How does an antibody hold a surface that is both acidic and greasy? This site set carboxylates, which are costly to strip of water, beside aromatic and aliphatic side chains that favor burial. It belonged to a winged helix-turn-helix domain-containing protein from Halobacteria.

The target sequence was: MSRKPARWMCTLDERILEHLSEDPWSTPKYMSRAIKLTASRGRVEERCLMLSQVGLIAPIFNDSNMYEITGEGEEYLDGELDAENRPRPSPRARQDR

The starting antibody Fv was: VH: EVQLQESGPSLVKPSQTLSLTCSVTGDSITNRAWSWIRKFPGNKLEYMGYISIPGIPQYHPSLKSRISITRDTSKNQHYLQLSSVTTEDTATYYCANTRLDYWGEGTLVTVSA VL: DIVLTQSPATLSVTPGDSVSLSCRASQSVSDYLHWYQQKSHESPRLLIKYISLRESGIPSRFSGSGSGTDFTLSINSVETEDFGMYFCQQRSNFQFTFGGGTKLEIK

Co-folded model of the target and the binder:
């Protein structure tokens, strides 16, 4: 099945989701080294925050920098979830709310 | 398609080290995390640990003092070593990817004097 | 450590029956509860991931439900190929835990 990305998503988001589907607990530091697409640790961290806001990945506990993929993230990878028709992430909507 | 095959001795004496190899075909082992699981007589499964995509192992706390999981990317193999075995380590040993959707056939290892 | 308790230990049924297998966690595992089948002389096979998502190729007679600490695998109209062991499994805090299993056998 073809995946159904949202307009806010980029290629790095796909690589992050794919990595977390194969390696159950990983950090932006690990992923920036392991993913074939060149991306800084900070860039990966930014995308993880956005993916987490919309529920495709989750930190293993509050304030953790270690993430795991969720069931919705797996549905997205399988082409069963339409990411465009969901609330968009906000780059500044971190942790306060 | 990813395929996995365990190999190693089927009989190990108490106090020795159990050593198993998992041979992977159909993908590079650097693309996935790899796990070892065992099934005891009586059909009880125990997750033993895994080696991550970057090559860093994580182990079940009850085994941490005697388990080692390693890999050789040039041979596309990963390995289990379990030291100081007893008869309670008799089990069928499986390798799998860490998603646990690809499994090897399993290999029975008997620990007996 | 999280303990997964499966019940019953053995379930004897006739093909065509519908059954439910229980898995209870000692603490919440959120969505990270999965189900495996192991037939005699075969390796375990993933059936259901994340409580209720069927793995590709798994018949629709298998379904999963539950939340928090109580989870159920349902098999609607058991077929002869379904007999074997069923395990629930969770992953949390760097640990993977299997339940003790339920043996589904012919009556």
């Amino acid at each position: 099945m073809s995946r159904k990305p949202a307009r806010w998503m980029c290629t790095l988001d796909e690589r992050i989701l794919e990595h977390l589907s194969e390696d159950p607990w990983s950090t932006p530091k690990y992923m920036s080294r392991a993913i074939k697409l060149t991306a800084s640790r900070g860039r990966v961290e930014e995308r993880c925050l956005m993916l987490s806001q919309v529920g495709l990945i989750a930190p293993i506990f509050n304030d953790s920098n270690m993430y795991e993929i969720t069931g919705e993230g797996e549905e997205y990878l399988d082409g069963e979830l339409d990411a465009e028709n969901r609330p968009r992430p906000s780059p500044r909507a971190r942790q306060d709310r | 398609e990813v395929q996995l095959q365990e190999s190693g001795p089927s009989l190990v004496k108490p106090s020795q080290t159990l050593s198993l190899t998992c041979s992977v075909t159909g993908d590079s082992i650097t693309n996935r995390a790899w796990s070892w699981i065992r099934k005891f007589p009586g059909n009880k499964l125990e997750y033993m640990g895994y080696i991550s995509i970057p090559g860093i192992p994580q182990y079940h706390p009850s085994l941490k003092s005697r388990i080692s999981i390693t890999r050789d990317t040039s041979k596309n193999q990963h390995y289990l070593q379990l030291s100081s075995v007893t008869t309670e380590d008799t089990a069928t040993y499986y390798c799998a990817n860490t998603r646990l959707d690809y499994w090897g056939e399993g290999t029975l290892v008997t620990v007996s004097a | 450590d999280i303990v997964l308790t499966q019940s019953p230990a053995t379930l004897s049924v006739t093909p065509g029956d519908s059954v439910s297998l229980s898995c209870r966690a000692s603490q919440s595992v959120s969505d990270y509860l999965h189900w495996y089948q192991q037939k005699s002389h075969e390796s375990p096979r993933l059936l259901i991931k994340y409580i209720s998502l069927r793995e590709s190729g798994i018949p629709s007679r298998f379904s999963g439900s539950g939340s928090g600490t109580d989870f159920t695998l349902s098999i609607n109209s058991v077929e002869t190929e379904d007999f074997g062991m069923y395990f629930c499994q969770q992953r949390s805090n760097f640990q993977f835990t299997f339940g003790g299993g339920t043996k589904l056998e012919i009556k």

Every structure and every change in binding here came from computation, with nothing measured at the bench. Antibody residues carry HC or LC, for heavy or light chain, unprefixed residues are the target's, and numbering runs sequentially along each chain. Each mutant was built from the reference, the best design up to then.

Versus the starting reference, the HC Arg99Tyr/LC Leu53Ile mutant was predicted to be much the weaker binder. HC Arg99, in CDR-H3, had formed a salt bridge with Glu74 and a hydrogen bond to the Ser21 backbone, while LC Leu53, in CDR-L2, lay against Gly71 and Glu75. The mutant could not be placed reliably. Losing the charge was a plausible cause, though either replacement could have been responsible.

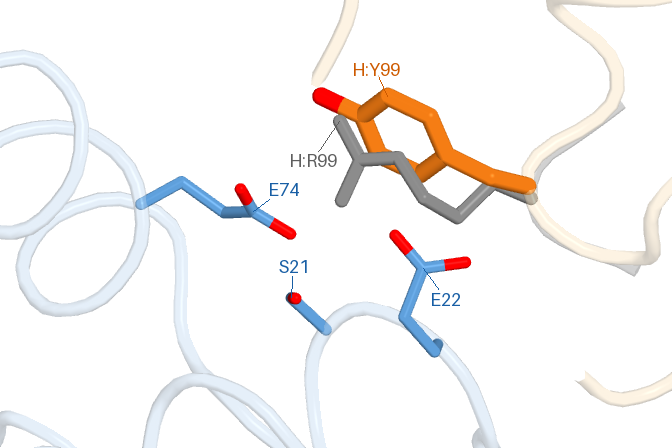
HC Arg99Tyr, overlaid on the reference pose near Ser21, Glu22 and Glu74, with the old side chain gray, the new orange and target residues blue. The close-ups each come from a single predicted structure, whose polar contacts are dashed; some don't hold up in repeat predictions, and the text doesn't count them.

HC Tyr50Leu/LC Phe94Val, when compared with the reference, produced far looser predicted binding. HC Tyr50, in CDR-H2, had covered Pro24 and Trp25, and LC Phe94, in CDR-L3, had touched Trp25, Ile60 and Met66. No dependable pose emerged, perhaps because two smaller side chains left this hydrophobic patch underfilled.

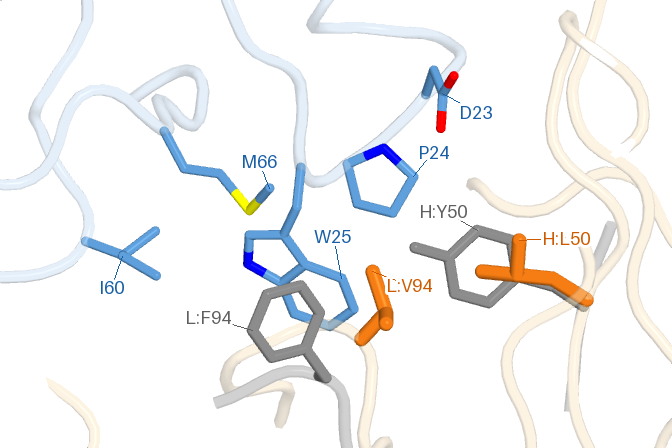
HC Tyr50Leu/LC Phe94Val, overlaid on the reference pose near Pro24, Trp25, Ile60 and Met66.

The HC Asn31Gln/LC Phe94Ile change was predicted to hurt binding. HC Asn31, in CDR-H1, had only grazed Glu22 and Lys36, so suspicion fell on the branched isoleucine facing Trp25. The pose was too uncertain to confirm that.

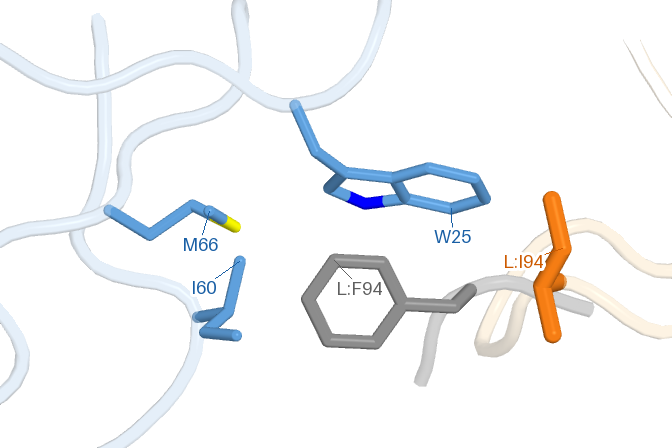
LC Phe94Ile, overlaid on the reference pose near Trp25, Ile60 and Met66.

Versus the reference, the LC Leu53Arg mutant was predicted to be the stronger binder. Leucine had offered Gly71 and Glu75 only a nonpolar surface. Arginine still lay along Glu75 but added salt bridges to Glu75, Asp78 and Glu80, so a long cation appeared to suit this acidic cluster. HC Ile53 also gained contact with Glu22. This mutant became the reference.

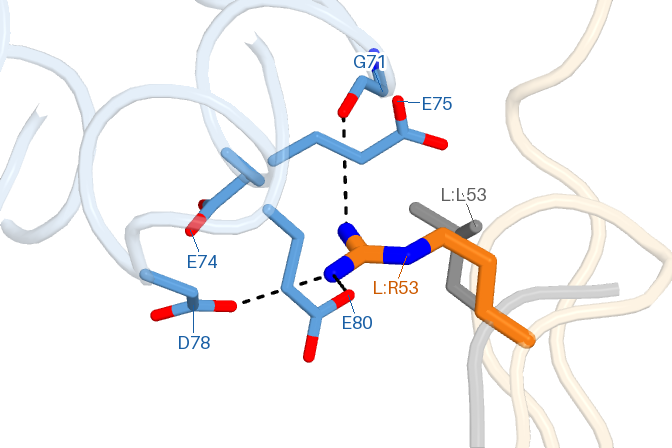
LC Leu53Arg beside Gly71, Glu75, Asp78 and Glu80.

HC Ala33Lys/LC Phe94Trp, when compared with the new reference, produced much looser computed binding. HC Ala33, in CDR-H1, had sat against Asp23. Lysine offered a complementary charge, but both replacements added bulk at existing contacts, and crowding may explain why no convincing pose was found.

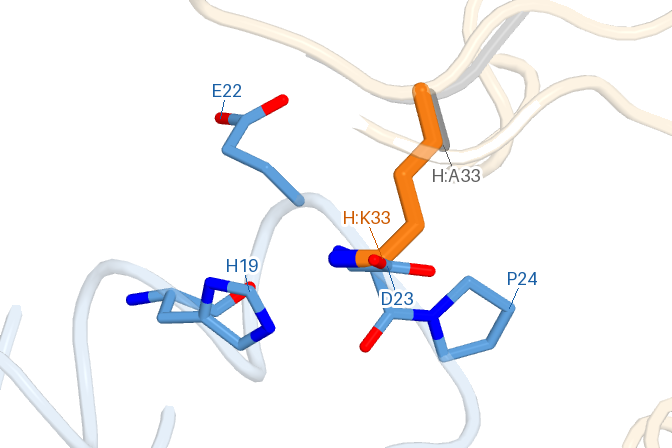
HC Ala33Lys, overlaid on the reference pose near His19, Glu22, Asp23 and Pro24.

The LC Arg53Thr/Phe94Val change was predicted to hurt binding badly. It removed the cation facing Glu75, Asp78 and Glu80 and shrank the side chain over Trp25. The complex became uncertain, and the two effects could not be separated.

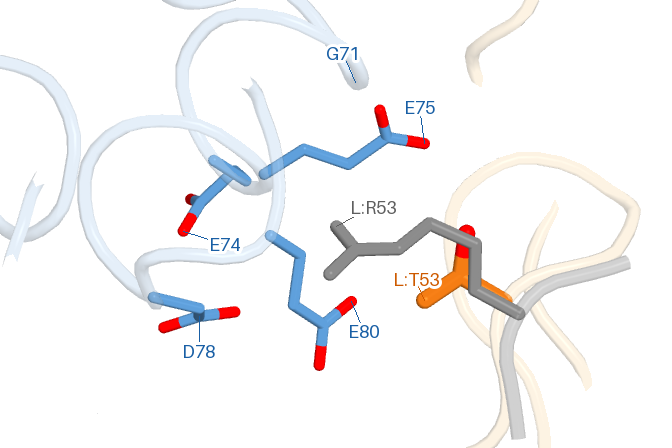
LC Arg53Thr, overlaid on the reference pose near Glu75, Asp78 and Glu80.

Versus the reference, the LC Arg53Asn mutant was expected to be a far weaker binder. This replacement alone left the pose unreliable. A short, neutral amide presumably lacked the reach and charge to engage the acidic cluster.

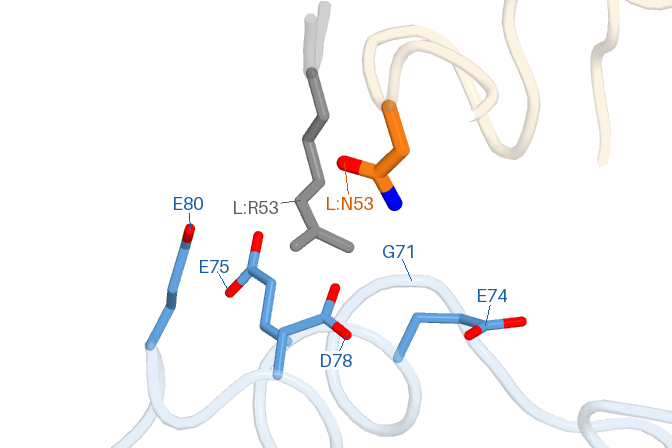
LC Arg53Asn beside Glu75, Asp78 and Glu80.

HC Ala33Asn/LC Phe96His, when compared with the reference, produced far looser modelled binding. LC Phe96, in CDR-L3, had rested on Pro24 and Trp25. A more polar ring there, or a larger neighbor for Asp23, could have spoiled the fit, but no trustworthy pose showed which.

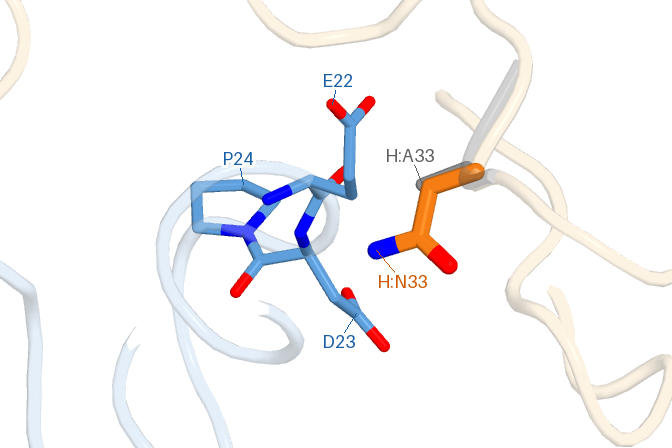
HC Ala33Asn, overlaid on the reference pose near Glu22, Asp23 and Pro24.

The LC Asp31Glu/Phe94Met change was predicted to help binding. In CDR-L1, LC Asp31 had only brushed Gly71, whereas the longer glutamate met Thr70 and hydrogen-bonded to the Gly71 backbone. Flexible, unbranched methionine preserved the contacts with Trp25, Ile60 and Met66. Elsewhere, HC Pro54 settled against Tyr30 and HC Ile53 left Glu22. Neither replacement could be credited alone, and both entered the reference.

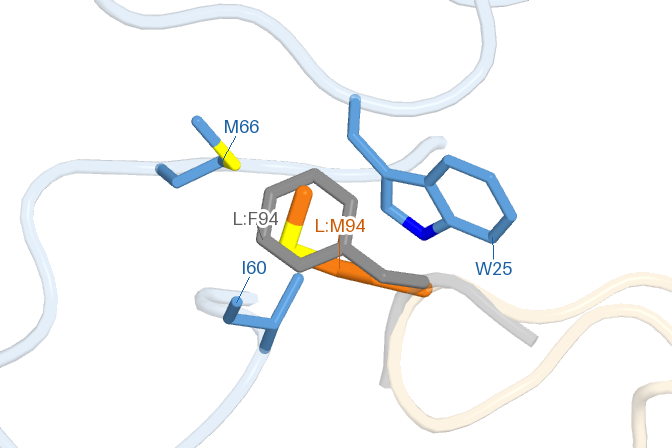
LC Phe94Met beside Trp25, Ile60 and Met66.

Versus that reference, the HC Gln58Phe/LC Arg53Leu mutant was predicted to be the weaker binder. Neither side chain at HC 58, in CDR-H2, engaged the target consistently. LC Arg53 had by now been bonding to the Gly71 backbone and pairing with Glu75, and leucine kept only the packing. That loss seemed the likelier cause, despite a hydrogen bond gained between LC Tyr50 and the Ile69 backbone.

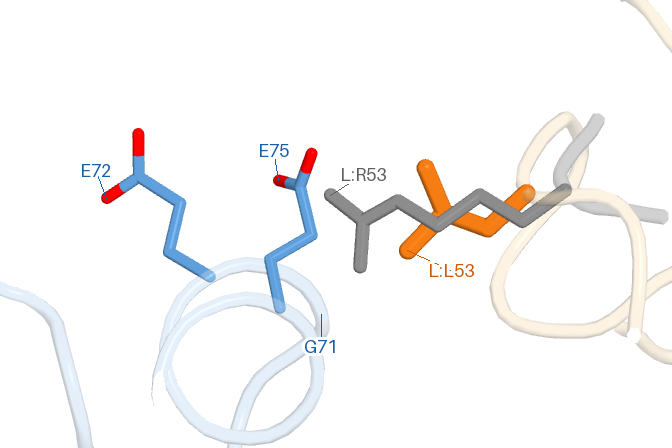
LC Arg53Leu beside Gly71, Glu72 and Glu75.

HC Ile53Lys/Arg99Met, when compared with the reference, produced much looser predicted binding. In CDR-H2, lysine kept the packing and main-chain hydrogen bond that isoleucine had made with Asp23. Methionine touched Ser21, Glu22 and Pro24 but gave up the Ser21 hydrogen bond and Glu74 salt bridge, which pointed toward HC 99.

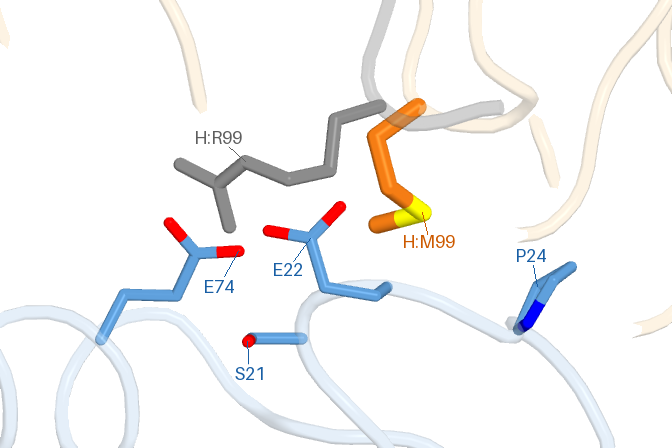
HC Arg99Met beside Ser21, Glu22, Pro24 and Glu74.

The LC Tyr32Glu change was predicted to hurt binding severely. This CDR-L1 tyrosine had lain against Glu68 and hydrogen-bonded to it. Glutamate did neither and brought one negative charge close to another, so repulsion probably compounded the loss.

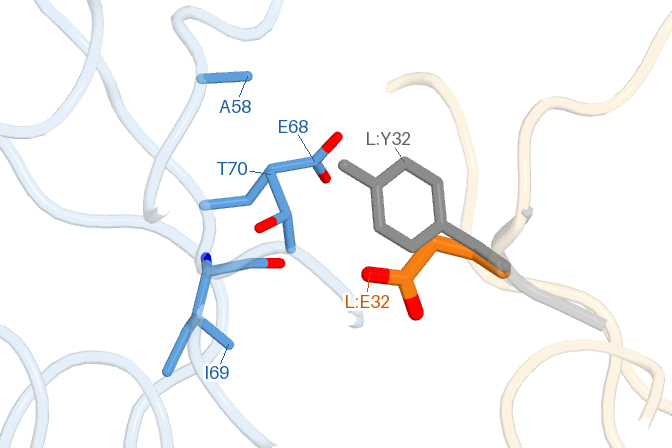
LC Tyr32Glu beside Ala58, Glu68, Ile69 and Thr70.

Versus the reference, the LC Arg53Gln mutant was computed to be much the weaker binder. Glutamine could donate hydrogen bonds but could not form arginine's salt bridge with Glu75, and the pose became unreliable. Since neutral leucine had held a pose, charge was probably only part of the explanation.

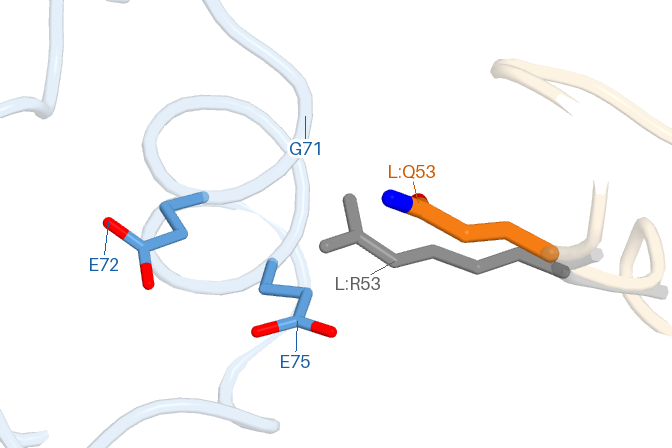
LC Arg53Gln, overlaid on the reference pose near Gly71, Glu72 and Glu75.

HC Asn31Gly/Arg99Phe, when compared with the reference, produced far looser expected binding. Glycine still skimmed Glu22. Phenylalanine spread across Ser21 through Pro24 and reached Ile69, while framework LC Lys49 took up Glu74. Broader packing apparently could not replace arginine's polar bonds, though glycine may also have loosened its loop.

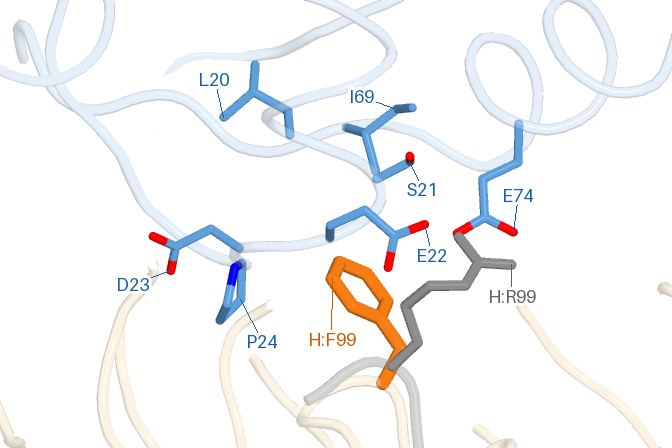
HC Arg99Phe beside Ser21, Glu22, Asp23, Pro24, Ile69 and Glu74.

The HC Pro54Lys change was predicted to hurt binding. This CDR-H2 proline had simply touched Tyr30, while lysine added a main-chain hydrogen bond to it and reached Ala34. Other hydrogen bonds appeared too, but HC Arg99 lost its Ser21 bond and Glu22 packing, and HC Tyr50 left Pro24. These mixed contacts did not clearly explain the result.

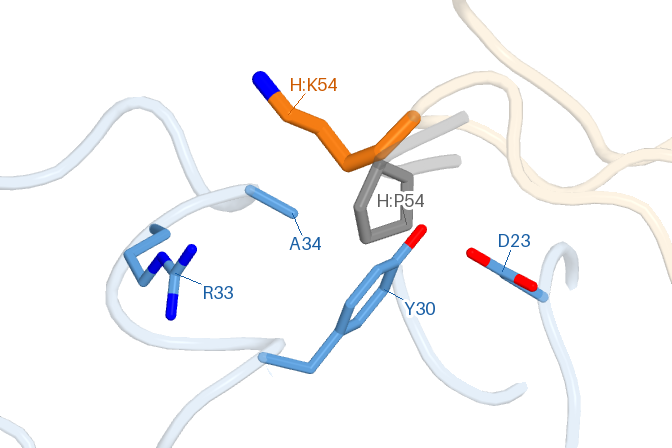
HC Pro54Lys beside Tyr30, Arg33 and Ala34.

Versus the reference, the LC Tyr50Gly/Phe96Leu mutant was predicted to be a far weaker binder. LC Tyr50, in CDR-L2, had covered Thr70, Gly71 and Glu74, and LC Phe96 had faced Trp25. With both rings gone, no reliable pose remained, plausibly because too much contact surface had disappeared.

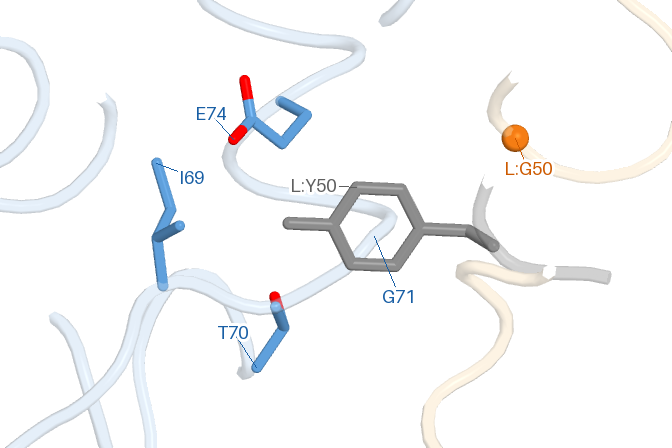
LC Tyr50Gly beside Ile69, Thr70, Gly71 and Glu74.

HC Pro54Leu/Arg99Lys, when compared with the reference, produced tighter predicted binding. Unlike proline, leucine had a backbone NH to offer, and its main chain hydrogen-bonded to Tyr30, as did that of HC Ile53. It also lay against Tyr30, Arg33 and Ala34. Lysine at HC 99 kept the Glu74 salt bridge and a hydrogen bond to Ser21. Because the earlier lysine at HC 54 had also bonded to Tyr30, that bond alone seemed insufficient, and an uncharged side chain may have better suited Arg33. The pair was kept, with the credit undivided.

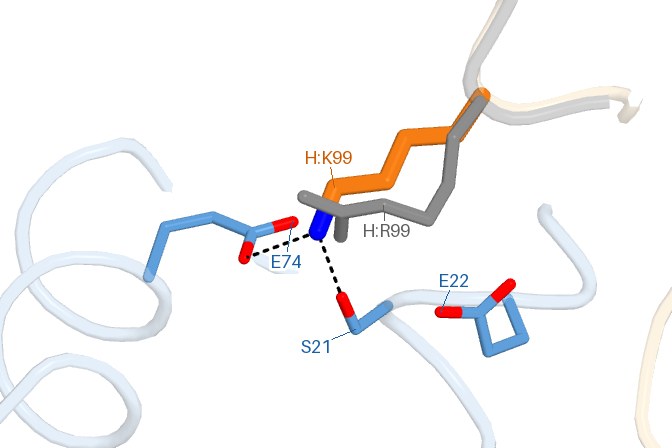
HC Arg99Lys beside Ser21, Glu22 and Glu74.

That made HC Pro54Leu/Arg99Lys with LC Asp31Glu/Leu53Arg/Phe94Met the best design overall, with a confidently modelled interface and predicted binding far stronger than at the start.

Its sequence was: VH: EVQLQESGPSLVKPSQTLSLTCSVTGDSITNRAWSWIRKFPGNKLEYMGYISILGIPQYHPSLKSRISITRDTSKNQHYLQLSSVTTEDTATYYCANTKLDYWGEGTLVTVSA VL: DIVLTQSPATLSVTPGDSVSLSCRASQSVSEYLHWYQQKSHESPRLLIKYISRRESGIPSRFSGSGSGTDFTLSINSVETEDFGMYFCQQRSNMQFTFGGGTKLEIK

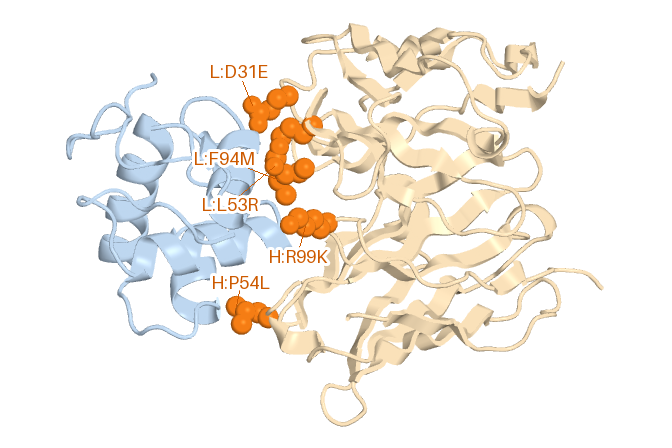
The whole final complex, with the target pale blue, the antibody pale orange and side chains differing from the start as orange spheres.

So what did this target want? The predictions favored cations facing its acids: arginine at LC 53 for Glu75, Asp78 and Glu80, the best-isolated gain, and lysine or arginine at HC 99 for Glu74. HC Arg32, never varied, paired with Glu22. Around Trp25 they favored HC Tyr50, LC Phe96 and methionine or phenylalanine at LC 94. LC Tyr32 served Glu68, LC Tyr50 and LC Glu31 met Thr70 and Gly71, and HC Leu54 fitted the helix bearing Tyr30.

They disfavored neutral residues at LC 53, an acid at LC 32 and lysine at HC 54. On the weaker evidence of paired replacements, they also argued against uncharged residues at HC 99, enlarging HC Ala33, removing LC Tyr50, and shrinking or overfilling the hydrophobic cover around Trp25.